Antibody variants against SsgA

The target is the sporulation and cell division protein SsgA from Kitasatospora: MRTCVERHLPVHVFGAAGGRRVMILDYRPFDPYAVRLAFPHAAVTWTVARDLLTAGLAGPAGDGTVRIRPWPNGRIRLAFRGADGTRATVLAPTSALAEFLAATHTLVPRAPNPATRPSPPTRPRSSPPPRT

The starting antibody Fv is: VH: QVQLVQSGAEVKKPGASVKVSCKASGYTFTYYAINWVRQATGQGLEWMGWMYPDDGNTGYAQKFQGRVTMTRNTSISTAYMELSSLRSEDTAVYYCARLPFLDDDDDDDGEGVWGQGTTVTVSS VL: QSVLTQPPSVSAAPGQKVTISCSGSSSNIGSDDVYWYQQLPGTAPKLLIYSNSNRPSGIPDRFSGSKSGTSATLGITGLQTGDEADYYCGTLVLGDDLLYVFGGGTKLTVL

Predicted structure:
Amino acid sequence: MRTCVERHLPVHVFGAAGGRRVMILDYRPFDPYAVRLAFPHAAVTWTVARDLLTAGLAGPAGDGTVRIRPWPNGRIRLAFRGADGTRATVLAPTSALAEFLAATHTLVPRAPNPATRPSPPTRPRSSPPPRT
Amino acid sequence: QVQLVQSGAEVKKPGASVKVSCKASGYTFTYYAINWVRQATGQGLEWMGWMYPDDGNTGYAQKFQGRVTMTRNTSISTAYMELSSLRSEDTAVYYCARLPFLDDDDDDDGEGVWGQGTTVTVSS
Amino acid sequence: QSVLTQPPSVSAAPGQKVTISCSGSSSNIGSDDVYWYQQLPGTAPKLLIYSNSNRPSGIPDRFSGSKSGTSATLGITGLQTGDEADYYCGTLVLGDDLLYVFGGGTKLTVL
């Protein structure tokens, strides 16, 4: 059964482990307020509020851990700052992110109550040490 | 104070290589890319490439692909640019710089910091 | 020929205003923020304007930047003889890799 939404986006990553990479968007209806953003090349996954991603399509959104904003020429910029000092900046196709979010909203409509926001993004414990 | 201090002037013959160093201080070296930019006498700025010190990742301008290598030694906060197969056209001042880049935070007060420059003269 | 086109020179009298243009394309200025650099004679360049229109600490407000479409403009009001310098625009170039480019530079003469 189709109970999850998953998309593989070509992205440009700046900073550590930078280059042309794939970002995997993963949405699970049993955790309806969160989206997982996985970066297989770096063995890192971020959990980000769906509403934050949606807000970022329209203008700057986020805080010191994850920031998202529109970028010219059909792209969106995501900036990640891990508690361990890890930093990454990602340019992703706006249309692909928007299509993914639309699919998640078809599966689980946007809730009117924001009280159950997901936790701040985390990194897997197996992530490499950030720097020497 | 954020500083980038470069190695001294070099005189080289055509066909040789040059390696310029750039020592960083006043900030966390692994957090920001180091860019290399050159400028021939009376000419404009020419971007050569960037190097990210955390993992040594690089991106080079097409003109320098195959001739340039950008590296670092994180234990002494020093970046290096090596240019091989030198020609007289490579005579220039070479700068290292922290250029504003997409990997910077939006709330960073990105004061672009440039090294003092290293003159490389290529002559027969 | 530079990817970003600037006039080779501009001049104006002290106290006057000047603008310096930087023309690019959808793959650079149309895609990414524009930065301006000042290079005084015999010195390294320094950042003058970041993210199209923002001034770093210590840059006076008579320097301004703007961007429209695939073009950017540096404005300087209340010209002083100390403003005599070369001025460069810079931005990313989008292709298979992310690269940086400078404009060809504009020599400002204050007469």
């Amino acid at each position: 059964m189709r109970t999850c939404v998953e998309r593989h986006l070509p992205v440009h990553v700046f900073g550590a482990a930078g280059g042309r990479r794939v970002m995997i968007l993963d949405y699970r209806p049993f955790d309806p307020y969160a989206v997982r953003l996985a970066f297989p090349h770096a063995a890192v996954t971020w959990t980000v509020a769906r509403d934050l991603l949606t807000a970022g399509l329209a203008g700057p959104a986020g805080d010191g851990t994850v920031r998202i904003r529109p970028w010219p020429n059909g792209r969106i910029r995501l900036a990640f700052r891990g508690a361990d000092g890890t930093r990454a900046t990602v340019l992703a196709p706006t249309s692909a992110l928007a299509e993914f979010l639309a699919a998640t909203h078809t599966l689980v409509p946007r809730a009117p109550n924001p009280a159950t926001r997901p936790s701040p993004p985390t990194r897997p414990r197996s992530s490499p040490p950030p720097r020497t | 104070q954020v500083q980038l201090v470069q190695s001294g002037a070099e005189v080289k013959k055509p066909g040789a290589s040059v390696k310029v160093s750039c020592k960083a201080s006043g900030y966390t070296f692994t957090y920001y890319a180091i860019n290399w930019v050159r400028q021939a006498t009376g000419q404009g700025l020419e971007w050569m490439g960037w190097m990210y010190p955390d993992d040594g990742n690089t991106g080079y301008a097409q003109k320098f692909q195959g001739r340039v290598t950008m590296t670092r030694n994180t234990s002494i906060s020093t970046a290096y640019m090596e240019l091989s197969s030198l020609r007289s056209e490579d005579t220039a001042v070479y700068y290292c710089a922290r250029l504003p880049f997409l990997d910077d935070d939006d709330d960073d007060d990105g004061e672009g910091v440039w090294g003092q420059g290293t003159t490389v003269t290529v002559s027969s | 020929q530079s990817v970003l086109t600037q006039p080779p020179s501009v001049s104006a009298a002290p106290g006057q205003k000047v603008t310096i243009s930087c023309s690019g394309s959808s793959s650079n200025i149309g895609s990414d923020d524009v930065y301006w650099y000042q290079q005084l004679p015999g010195t390294a360049p320094k950042l003058l304007i970041y993210s199209n229109s923002n001034r770093p600490s210590g840059i006076p407000d008579r320097f301004s930047g703007s961007k429209s479409g695939t073009s950017a403009t540096l404005g300087i009001t209340g010209l002083q003889t100390g403003d005599e310098a070369d001025y460069y625009c810079g931005t990313l170039v989008l292709g298979d890799d992310l690269l940086y480019v400078f404009g060809g530079g504009t020599k400002l003469t204050v007469l």

All structures and effects on binding here are computed, and none has been measured experimentally.

The first trial is H:D55→S/H:N57→R/L:L99→E (H: and L: mark the binder's heavy and light chains, each numbered sequentially; target residues have no prefix). The predicted interaction suffers, so the starting design remains the reference, the best so far. There, H:D55 and H:N57 hydrogen-bond to the loop backbone at A17 and G18, while L:L99 makes no lasting contact. Disturbing those bonds may be the cost, but the variant cannot be placed reliably on the target.

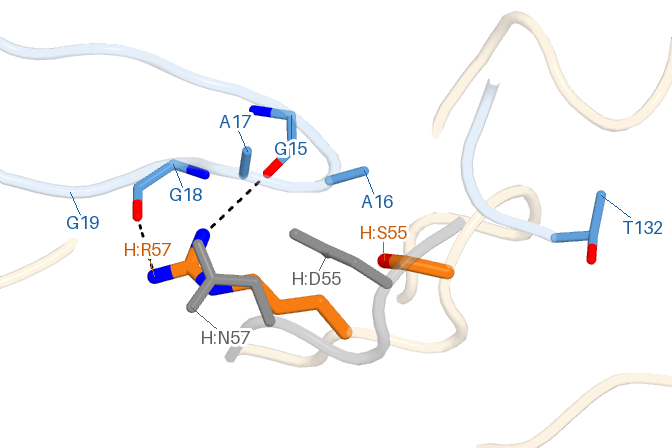
H:N57→R and H:D55→S beside A16, A17 and G18, with old side chains gray, new ones orange and target residues blue. Each close-up shows one of several predicted models, with close polar atoms joined by dashes; the text counts only contacts that most of the models share.

If H:Y52→L/H:D107→I/L:D96→Y is built into the reference, the target is expected to find it a looser partner. H:Y52 originally lies against G15 and A16, H:D107 grazes R81, and L:D96 forms a salt bridge with R20. The new arrangement is uncertain, though leucine lacks the flat ring and tyrosine cannot replace the charge.

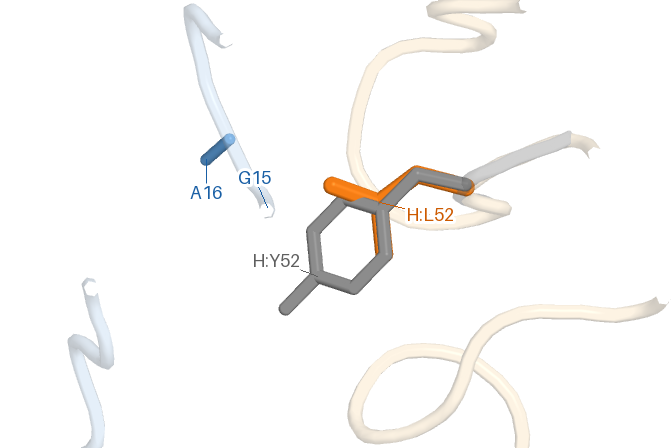
H:Y52→L near G15 and A16, with the variant laid onto the earlier design's pose.

As I read the prediction, H:D106→Y/L:D33→N/L:L98→D is a loss for binding. Of the original residues, only L:L98 makes substantial contact, against H12 and F14. A carboxylate probably suits that aromatic patch poorly, but the model settles on no clear placement to check this against.

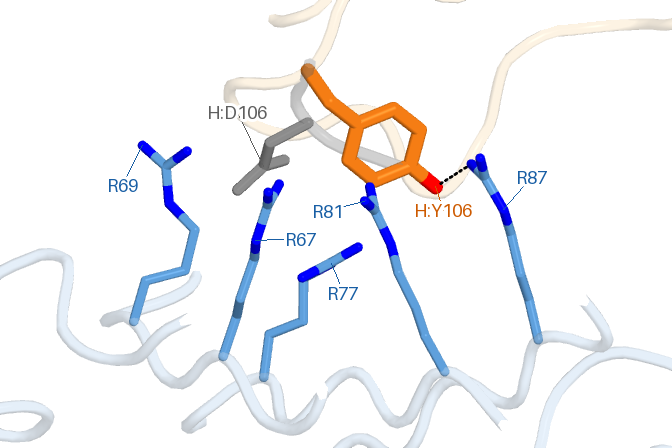
H:D106→Y with target arginines including R67, R69 and R77.

With H:D54→R/H:F101→I/L:L98→I, the modeled interaction benefits, and this variant becomes the reference. H:R54 hydrogen-bonds to the G85 backbone, replacing the aspartate's contacts with A16 and R131. H:I101 reaches F14, which the phenylalanine did not steadily touch, H:W50 joins it there, and L:I98 still meets H12 and F14. Fuller nonpolar cover of F14 may outweigh the loss of the H:D105 salt bridge to R67 and of backbone hydrogen bonds with W71 and R20, but no one mutation can take the credit.

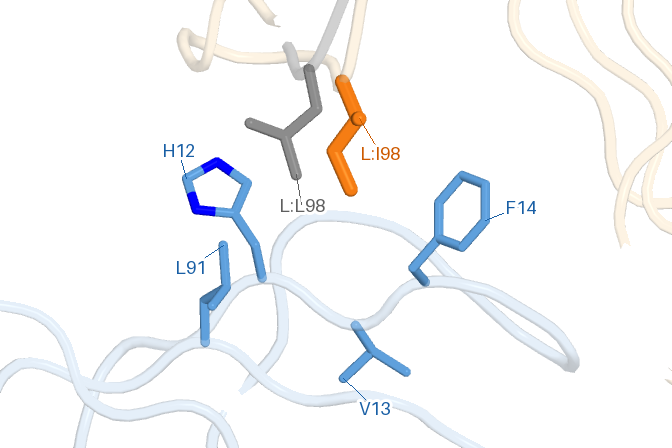
L:L98→I beside H12, F14 and L91.

Adding H:Y31→E/H:Y32→H/H:D103→N gives the target a predicted tighter partner, and all three mutations carry forward. Where H:Y31 only leaned on G85 and R87, H:E31 forms a salt bridge with the arginine. H:H32 also rests against R87, which its predecessor merely brushed, while position H:103 stays at the fringe of R77. Better pairing with R87 is the likely explanation.

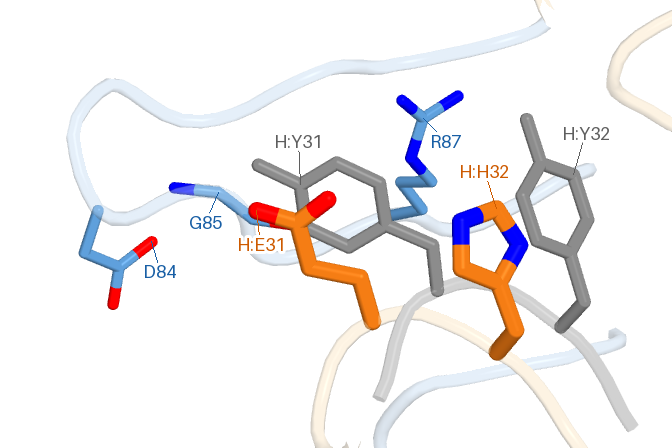
H:Y31→E and H:Y32→H near D84, G85 and R87.

I read H:W50→Q/H:R54→D/H:D55→F as a large loss for predicted binding. In the reference, H:W50 covers F14, H:R54 bonds with D84 and T86, and H:D55 hydrogen-bonds to the A17 backbone. The variant has no dependable placement, but removing an aromatic ring, putting an acid near D84 and losing a hydrogen-bonding side chain could each hurt.

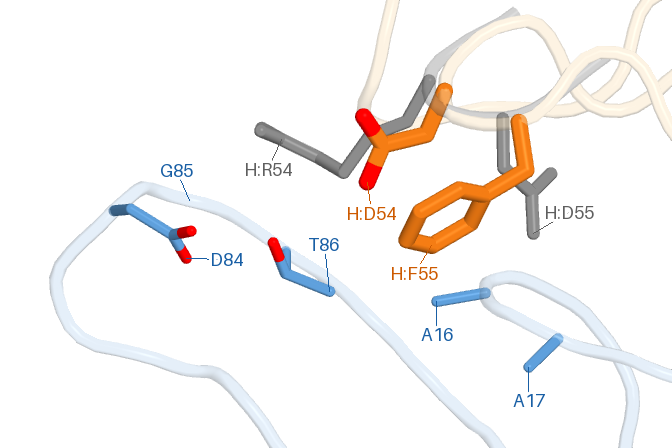
H:D55→F and H:R54→D near A17, D84 and T86, overlaid on the earlier design's pose.

The computed interaction with the H:I101→W/H:D105→Q/L:D96→E variant suffers badly. L:E96 preserves the salt bridge to R20, but neutral H:Q105 gives up those to R67 and R69. H:W101 still touches F14, yet H:W50 no longer does, and L:I98 loses H12. The missing charge and crowding by the larger ring are both plausible causes.

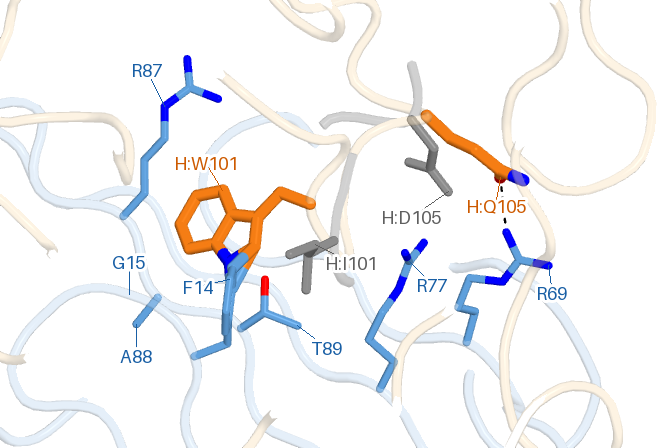
H:I101→W and H:D105→Q with F14, R69 and R77.

If H:H32→Y is introduced alone, the target is predicted to find a looser partner. Both rings sit against R87, so the contacts do not explain the difference. This reversal does suggest that histidine contributed to the earlier gain.

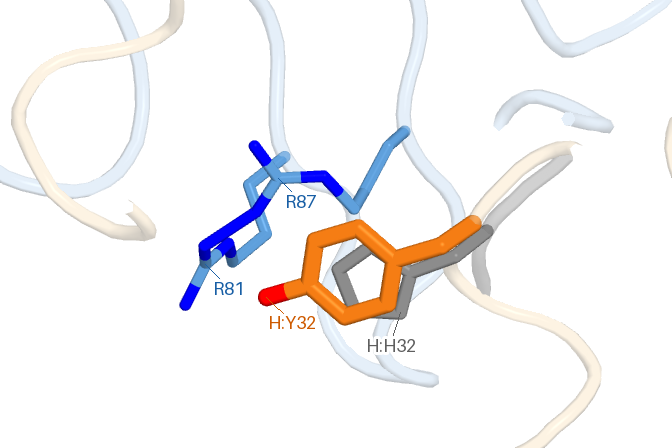
H:H32→Y beside R81 and R87.

To my eye, H:Y52→E is a large loss for modeled binding. The tyrosine lies across G15 and A16 and hydrogen-bonds to the R87 backbone. Such small residues leave the loop backbone exposed, a surface that probably suits a flat ring better than a flexible acid. The glutamate's own contacts remain unresolved.

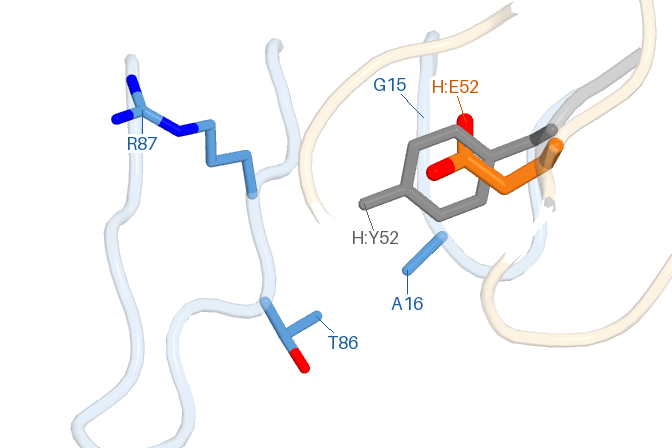
H:Y52→E near G15, A16 and R87, superimposed on the earlier design's pose.

With H:E31→R/L:G30→E/L:D32→N, the predicted interaction suffers. The light-chain positions keep their contacts, glancing at P72 and N73 and hydrogen-bonded at W71. H:R31 touches R87 but replaces a salt bridge with like charges, and H:R54 loses its hydrogen bond to T86. The charge reversal is the likeliest cause, although it is not isolated.

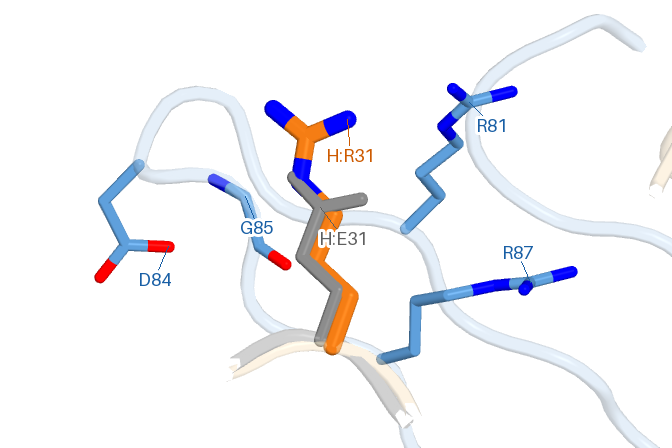
H:E31→R near D84, G85 and R87.

Engineering in L:D33→Y is expected to give the target a far tighter partner, and this variant becomes the reference. Both side chains contact W71, but an aromatic ring plausibly complements the indole better and costs less to shield from water than a carboxylate. The contacts alone do not explain so large a gain, since H:L102 loses F14, L:S31 loses a backbone hydrogen bond with R75, and L:D32 loses its bond to W71.

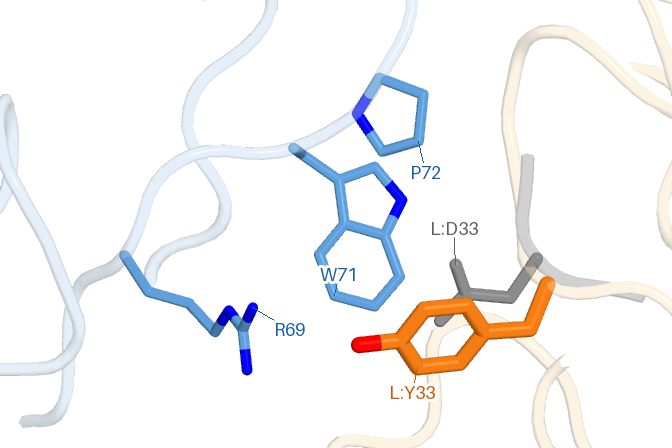
L:D33→Y beside R69, W71 and P72.

The way I see the prediction, H:W50→L is a large loss for binding. Tryptophan rests against F14, whereas the leucine variant finds no convincing fit on the target. Being hydrophobic is apparently insufficient here, and the reach and breadth of the indole probably matter.

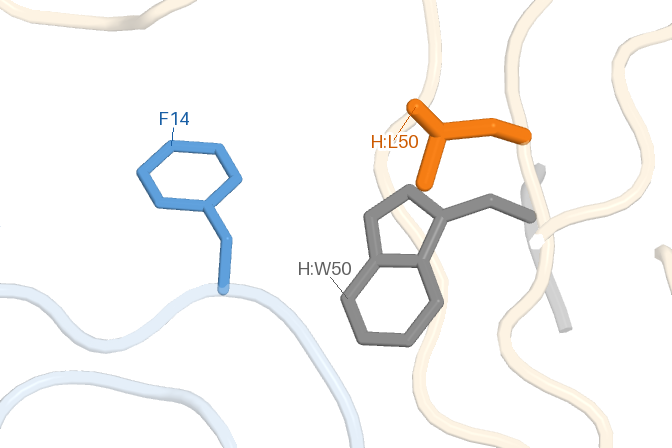
H:W50→L beside F14.

The modeled interaction with the H:E31→Y/H:D55→M/H:D107→W variant suffers greatly. Each removed acid has a role in the reference: H:E31 pairs with R87, H:D55 bonds to the A17 backbone, and H:D107 bridges R67 and R77. The new contacts are uncertain, but uncharged replacements cannot keep the salt bridges, which may account for the drop.

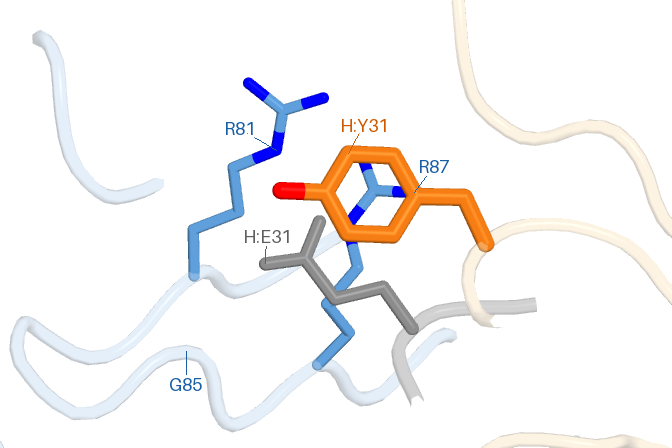
H:E31→Y near R81, G85 and R87.

If H:H32→D is introduced, the target is predicted to find a far looser partner. Histidine only skims R87 in this reference. Aspartate forms a salt bridge with it, but H:E31 loses its own. Farther away, L:S31 rearranges its contacts around W71, N73 and R75, and H:L102 regains F14. The adjacent acids may compete for one arginine, so a new salt bridge should be judged alongside whatever it displaces.

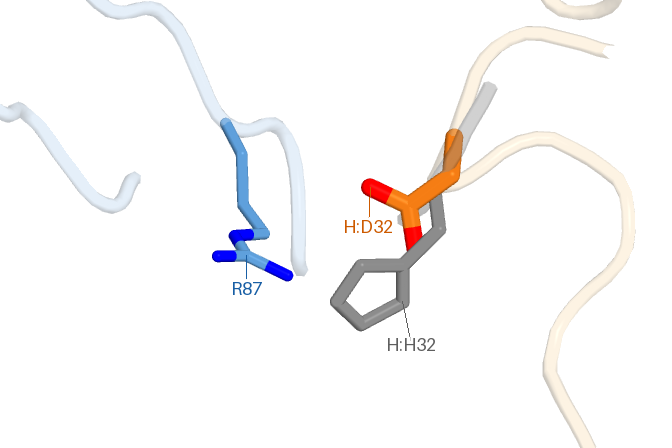
H:H32→D beside R87.

The best design overall carries H:Y31→E/H:Y32→H/H:D54→R/H:F101→I/H:D103→N/L:D33→Y/L:L98→I. It has a confidently modeled interface and is predicted to bind far better than the start: VH: QVQLVQSGAEVKKPGASVKVSCKASGYTFTEHAINWVRQATGQGLEWMGWMYPRDGNTGYAQKFQGRVTMTRNTSISTAYMELSSLRSEDTAVYYCARLPILNDDDDDDGEGVWGQGTTVTVSS VL: QSVLTQPPSVSAAPGQKVTISCSGSSSNIGSDYVYWYQQLPGTAPKLLIYSNSNRPSGIPDRFSGSKSGTSATLGITGLQTGDEADYYCGTLVLGDDILYVFGGGTKLTVL

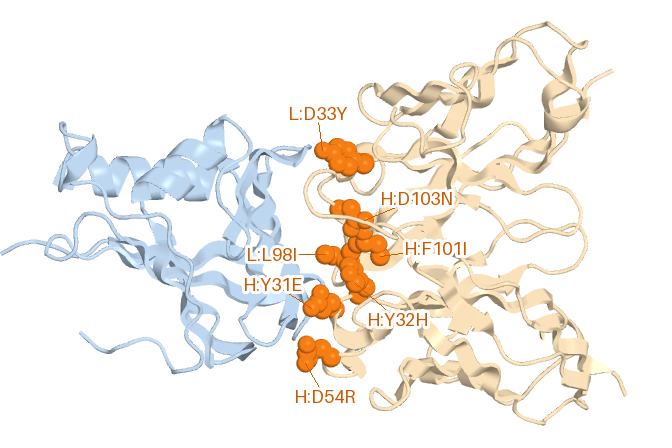
The final complex, with the target pale blue, the binder pale orange and side chains that differ from the start as orange spheres.

The predictions favor aromatic side chains at three places, each supported by a single mutation: tryptophan at H:50 against F14, tyrosine at H:52 across G15 and A16, and tyrosine at L:33 against W71. They also prefer histidine at H:32 to tyrosine or aspartate. Isoleucines at H:101 and L:98 help surround F14, though their support comes from combined mutations, and H:L102, never varied, contacts W71, T89 and L91.

Around this nonpolar packing, the models favor acids facing target arginines: H:E31 with R87, H:D104 and H:D107 with the R67, R69 and R77 cluster, and L:D96 with R20. H:R54 supplies hydrogen bonds at D84 and T86, as H:D55 and H:N57 do at A17 and G18, though none of these polar positions is tested alone. The predictions argue against shrinking H:W50, putting an acid at H:52 or adding one at H:32 beside H:E31. More tentatively, they disfavor a bulky ring at H:101, a positive charge at H:31, an acid at L:98 and removal of the acids that pair with target arginines.